Q: The target is a Rap1a immunity protein domain-containing protein from Pseudomonadota.

Target sequence: MNPSHRLLCALALPWLLLPAAAAANDFPTAERVIYVQECMRTHPGPHFEMINKCSCAVDAMASEVPFDDYVGMTTVVNAMSIGGERGGALRDNESVKPQIKRYRELETKVHKACFINDSK

Starting binder: GSNEIKFAEDNIYIWAKKYEEGVVTMEVLGLDDDGKIAGIAHIIISPEFYELLRKNPREILEKKLVKAKNPEIIEKIPEKAIEKLLELMQ

Predicted complex (target, then binder):
Amino acid sequence: MNPSHRLLCALALPWLLLPAAAAANDFPTAERVIYVQECMRTHPGPHFEMINKCSCAVDAMASEVPFDDYVGMTTVVNAMSIGGERGGALRDNESVKPQIKRYRELETKVHKACFINDSK
Amino acid sequence: GSNEIKFAEDNIYIWAKKYEEGVVTMEVLGLDDDGKIAGIAHIIISPEFYELLRKNPREILEKKLVKAKNPEIIEKIPEKAIEKLLELMQ
């Protein structure tokens, strides 16, 4: 009977077809463990306390970004630690700077939320 | 040397780290001639793969990929970087 019935169904259908947000916990277990070990090495403290804080940080990080994005950011950030002129040229590269900024902002956020002191 | 390789040659940047008990992570970044990201590889290798890696390094690196964007970048890794990786794993 009514064209308006078909319009209402059509409006509901696109809303139902919205893609589910990708699960941000696609980090492999080995990668989470590697993160925690490195976090504990660079933030010394009581062993059990730092296990909890660094686990909090990687869980928060995994909830914020997909693993593919994490790998892209960390690969660029770690490449910047290469010394000499090649490391300097990478640090000035406009196409990689957004990855570096995103990772540093993310890491600062999750460390603060998990009470990890980065001041050193 | 140390527990780490930091290597750059041409448009290839490599950071590799050896953890306790000898597991190595290797991260490879490749840029194109315009300086844009052309490839990324993230590789984890346990020490029992050392002899296989020594015989067929690029095949083993591809097999041990955890994640990659354009995995053909493994073909562009300089031979000197492979030599340093093998030394790290010794």

A: Every structure and binding outcome here comes from computation, not experiment.

Q: What happens in the first trial, with the binder substitutions D10S and N11K?

A: The variant scores about level with the starting design, which remains the baseline, meaning the best design so far. Both original loop residues only graze the target's R86, and neither replacement holds a steady contact, so there seems little to lose.

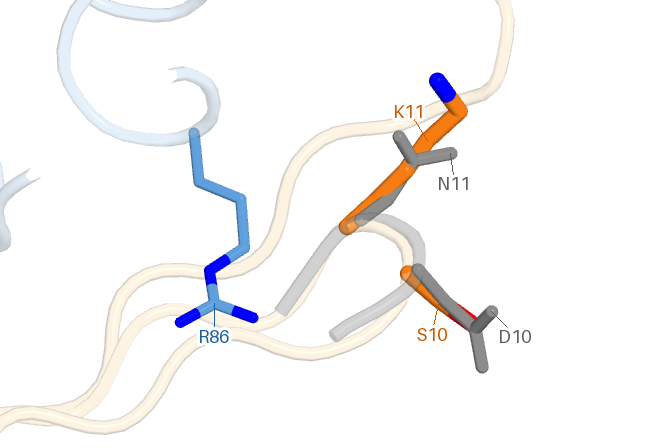
D10S and N11K near the target's R86, with old side chains gray, new ones orange and target residues blue. Dashes in these pictures mark polar contacts in a single prediction; the text follows the consensus of the predictions, so the two can differ.

Q: What about Y13I, in the binder's second strand?

A: It scores far below the baseline. The tyrosine lies against the target's I82, R86 and L90, and a smaller, branched isoleucine probably cannot cover that patch as the ring does. The variant cannot be placed reliably on the target, so its contacts are unknown.

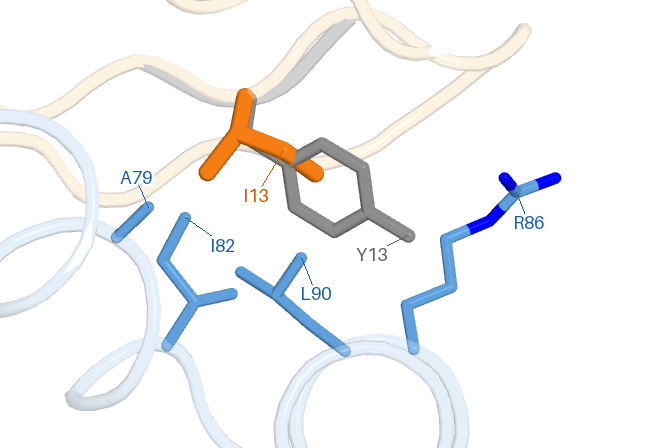
Y13I laid onto the earlier design's pose, with the target's A79, I82, R86 and L90.

Q: How do T25Y and H42R fare together?

A: The modelled interaction is about unchanged. Binder H42 hydrogen-bonds to the target's E31 and rests on V71. Arginine keeps the V71 contact, forms a salt bridge with E31 and hydrogen-bonds to the target's T74 and T75, while Y25 finds no steady partner. Losses elsewhere may offset the gains, including the salt bridge from binder K17 to target E38.

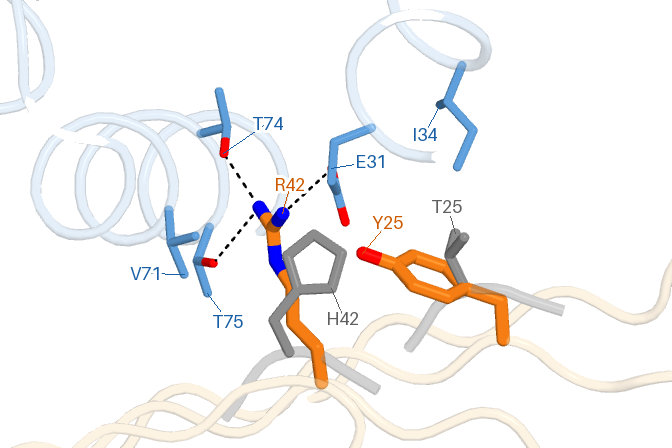
H42R and T25Y with the target's E31, I34, V71, T74 and T75.

Q: And K67S, in the fifth strand?

A: The modelled interaction gets much stronger, and this becomes the baseline. Lysine lies against the target's D68 and V71, forming a salt bridge with D68. Serine hydrogen-bonds to D68 instead and fits against the target's F67 and V71, while binder I40 gains contact with target G72. A small polar side chain may let the sheet sit closer to this helix while still giving D68 a partner.

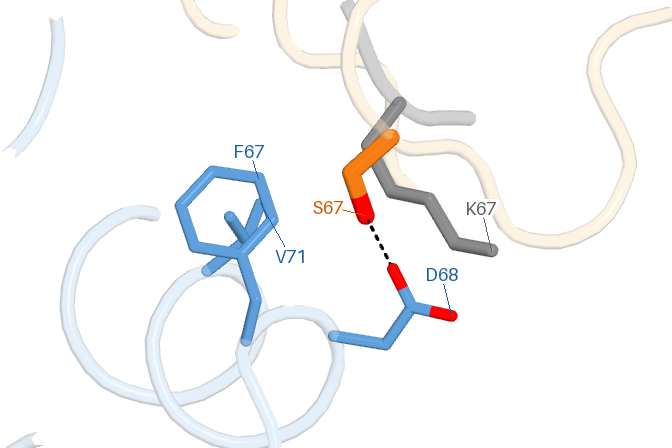
K67S beside the target's F67, D68 and V71.

Q: What does I14V do?

A: It scores about the same as the baseline and is not kept. Either side chain only brushes the target's I82, so trimming a methyl group changes little at the interface.

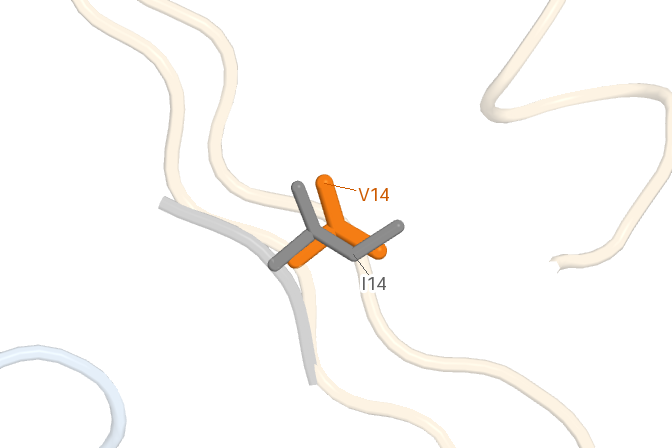
I14V, with no target residue close enough to be drawn.

Q: What comes of pairing L31E with I37M?

A: The pair scores far below the baseline. Binder L31 sits at the edge of the target's L90, N93 and V96, whereas glutamate forms a salt bridge with target R86. Position 37 contacts target V96 before and after. Putting a charge beside a largely nonpolar patch may cost more than the bridge returns, but the trial does not separate the two substitutions.

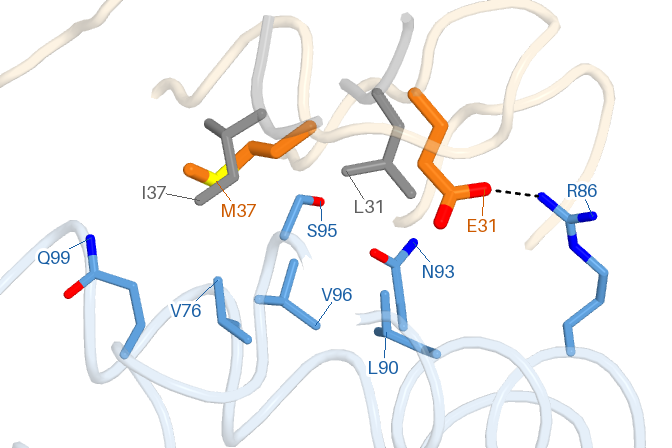
L31E and I37M with target residues including R86, L90, N93 and V96.

Q: How about S2E with Y19T?

A: There is no real change, and the baseline stays. Position 2 has no steady target contact in either form. Threonine gives up the tyrosine's light touches on the target's I34, Q37 and E38. Binder K17 loses both its salt bridge to target E38 and its closeness to the positive target R41, effects that may cancel.

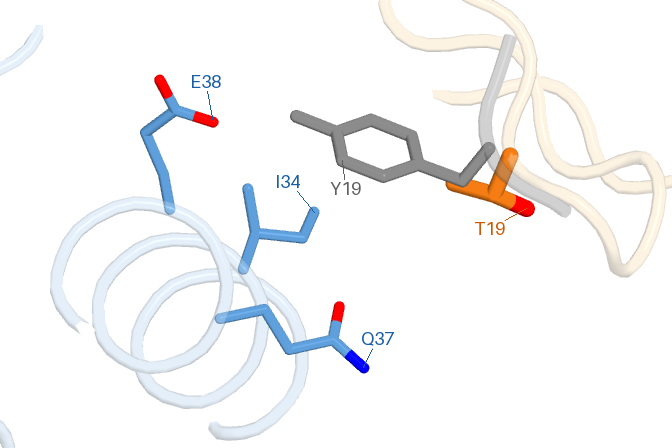
Y19T near the target's I34, Q37 and E38.

Q: What happens with S67V?

A: The modelled interaction gets much weaker. Valine still meets the target's F67 and V71, but has no hydroxyl to bond with D68. Binder E27, I40 and H42 also lose packing against target T75, G72 and V71, respectively. Taken with the lysine result, this suggests that the position needs both small size and a polar group.

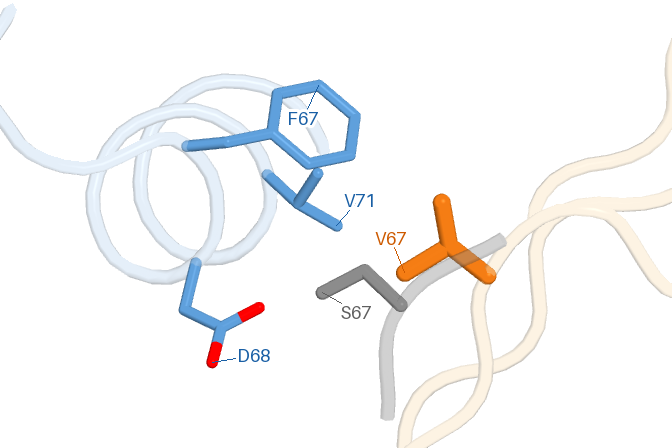
S67V beside the target's F67, D68 and V71.

Q: And I44E together with V66H?

A: This variant scores below the baseline. Binder I44 lightly touches the target's E31 and I34, and glutamate there puts a negative charge near E31. Histidine at 66 only skims the target's E31 and F67, where valine sits firmly against F67. Charge repulsion, looser packing or both could be responsible.

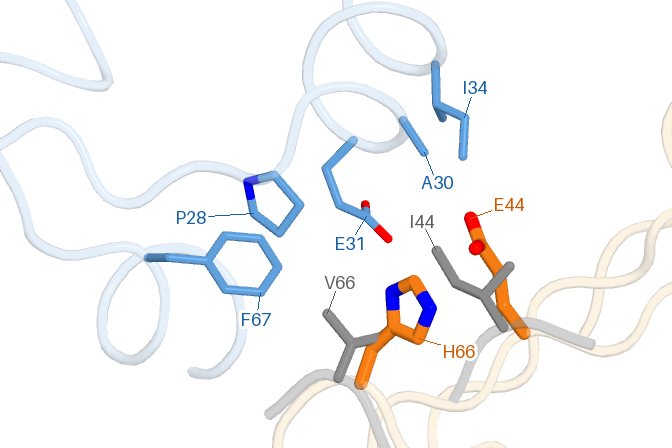
I44E and V66H with the target's P28, A30, E31, I34 and F67.

Q: Where do A8T and L29F land?

A: They score below the baseline. Threonine keeps contact with the target's R86 and adds I82, while phenylalanine adds the target's A79 and V96 to leucine's partners, V76 and L90. However, binder Y13 loses its hydrogen bond to the backbone of target R86. Extra bulk at either position may disturb the tyrosine's fit, so more contacts need not mean a better interface.

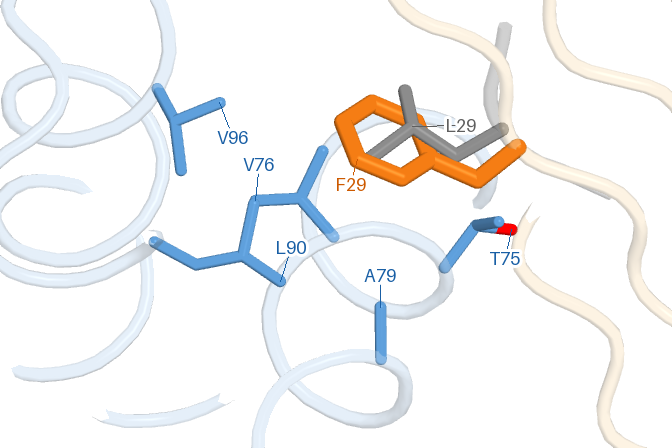
L29F among the target's T75, V76, A79, L90 and V96.

Q: What about T25K and E27N, both in the third strand?

A: The pair scores above the baseline, and both are carried forward. Asparagine, like the glutamate, lies against the target's T75 and hydrogen-bonds to N78. Lysine keeps threonine's faint contact with target I34 and adds one with E31. The contacts hardly change, but both substitutions make the binder less negative, which may suit a surface bearing the target's E31 and E38. Neither can be credited alone.

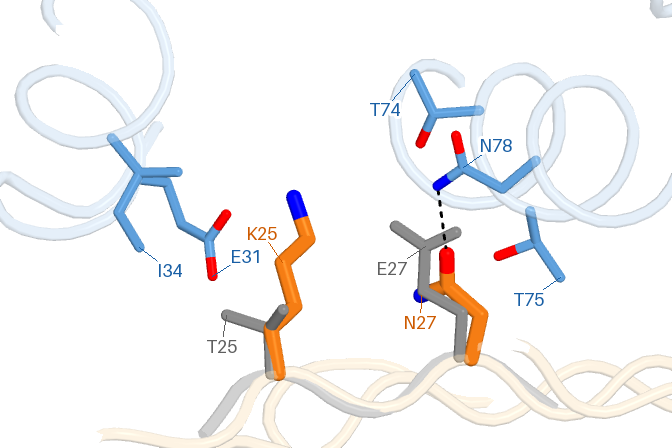
T25K and E27N with the target's E31, I34, T74, T75 and N78.

Q: How does the trial of L31V with I40M turn out?

A: It gives a much weaker modelled interaction. Binder I40 rests on the target's G72 and T75, and methionine keeps only G72. Valine at 31 still grazes the target's L90 and N93 but no longer reaches V96. Both changes thin the packing, a plausible cause, though their shares are unknown.

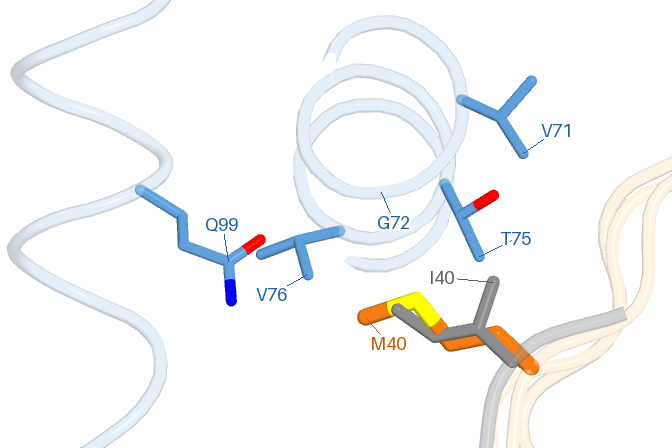
I40M with the target's V71, G72, T75, V76 and Q99.

Q: What if D10E is combined with I14V?

A: The modelled interaction gets stronger, and both enter the baseline. Where D10 only grazes the target's R86, E10 makes a backbone hydrogen bond to it. Position 14 still just brushes target I82. Since I14V alone is neutral on an earlier baseline, D10E is the likelier contributor. The bond may not be the whole reason, as it also appears with aspartate in two variants that score lower.

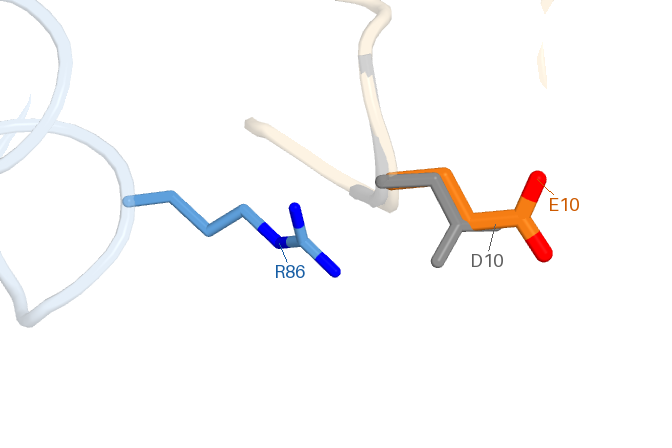
D10E beside the target's R86.

Q: What do F7L and K17R do?

A: They score on a par with the baseline and are not kept. Position 7 stays at the fringe of the target's I82. Arginine preserves lysine's salt bridge to target E38, and the close approach to the like-charged target R41 disappears without evident benefit.

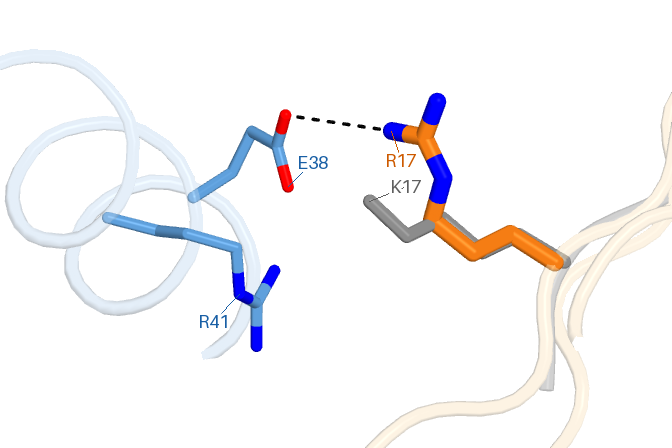
K17R with the target's E38 and R41.

Q: And A8V by itself?

A: The modelled interaction gets weaker. Both side chains lie against the target's R86. With valine, binder Y13 and L29 gain contact with target A79, while binder S67 loses contact with target F67. The branched side chain may nudge the sheet out of its preferred fit, which would also agree with the decline in the trial containing A8T.

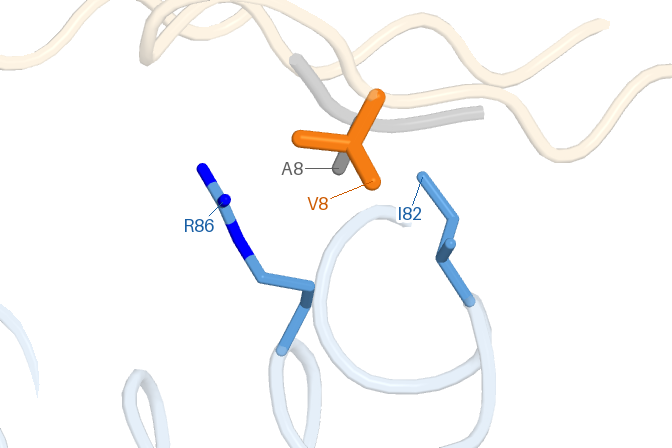
A8V beside the target's I82 and R86.

Q: What is the effect of D34E?

A: The modelled interaction holds about steady, and the baseline is unchanged. This loop position keeps its negative charge and has no lasting contact with the target either way.

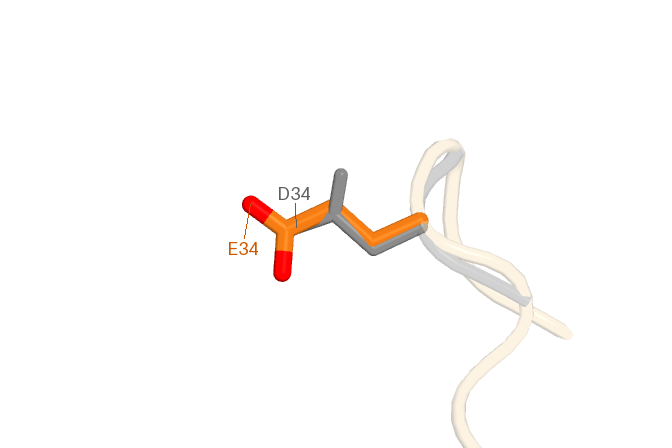
D34E, with no target residue near enough to be shown.

Q: How does Y13I fare alongside Y19R?

A: Together they score far below the baseline. Isoleucine keeps only the target's L90, losing the tyrosine's packing on I82 and R86 and its hydrogen bond to the R86 backbone. Arginine merely skims the target's I34 and E38, where Y19 makes solid contact, and the binder shifts on the target. Given its earlier result alone, Y13I could account for the drop, leaving the role of Y19R uncertain.

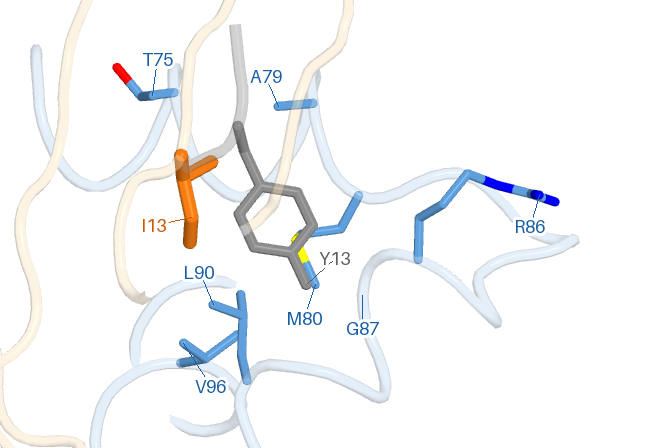
Y13I with target residues including A79, R86, G87 and L90.

Q: And L29G with D34E?

A: The modelled interaction becomes far weaker. Leucine lies against the target's V76 and L90, whereas glycine, with no side chain, makes only a glancing contact with target T75. Position 34 still has no steady partner. Because D34E alone is neutral on this baseline, the loss points to L29G, probably through the nonpolar patch it leaves uncovered.

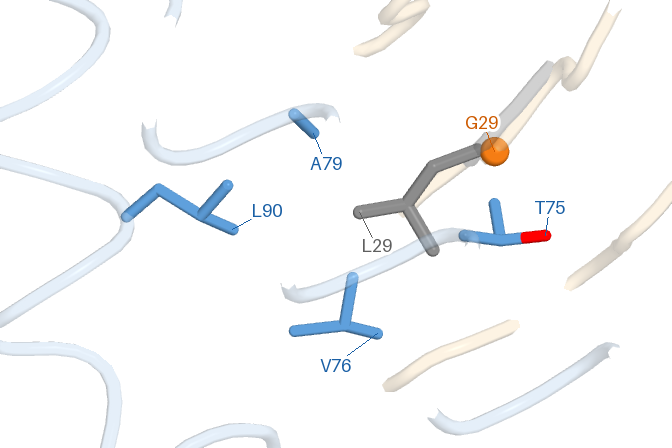
L29G with the target's T75, V76, A79 and L90.

Q: Which design comes out best overall?

A: The one carrying D10E, I14V, T25K, E27N and K67S. It scores far above the start and has a confidently predicted interface, in which binder K25 forms a salt bridge with target E31.

Final binder: GSNEIKFAEENIYVWAKKYEEGVVKMNVLGLDDDGKIAGIAHIIISPEFYELLRKNPREILEKKLVSAKNPEIIEKIPEKAIEKLLELMQ

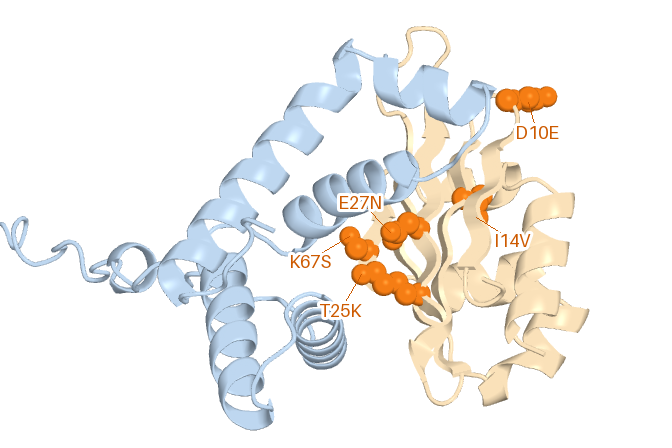
The final complex, with the target pale blue, the binder pale orange and side chains that differ from the start as orange spheres.

Q: What does this target want from a binder?

A: The predictions favor a sheet that fits closely against the target's helices, with the clearest evidence at three binder positions. Tyrosine at 13 covers the target's I82, R86 and L90 and bonds to the R86 backbone. A medium-sized hydrophobic residue at 29, here leucine, covers the target's V76 and L90. A small hydrogen-bonding residue at 67, here serine, fits by the target's F67, D68 and V71. Alanine is also preferred to valine at 8, against target R86.

Paired substitutions give less certain support for keeping binder L31, I37, I40 and V66, for glutamate at 10, and for lysine at 25 with asparagine at 27, facing the target's E31 and N78, respectively.

The predictions argue against removing the ring at 13, stripping the side chain from 29, adding bulk at 8, or placing a long or nonpolar residue at 67. More tentatively, they discourage acidic residues at 31, beside the nonpolar patch, and at 44, near the target's E31.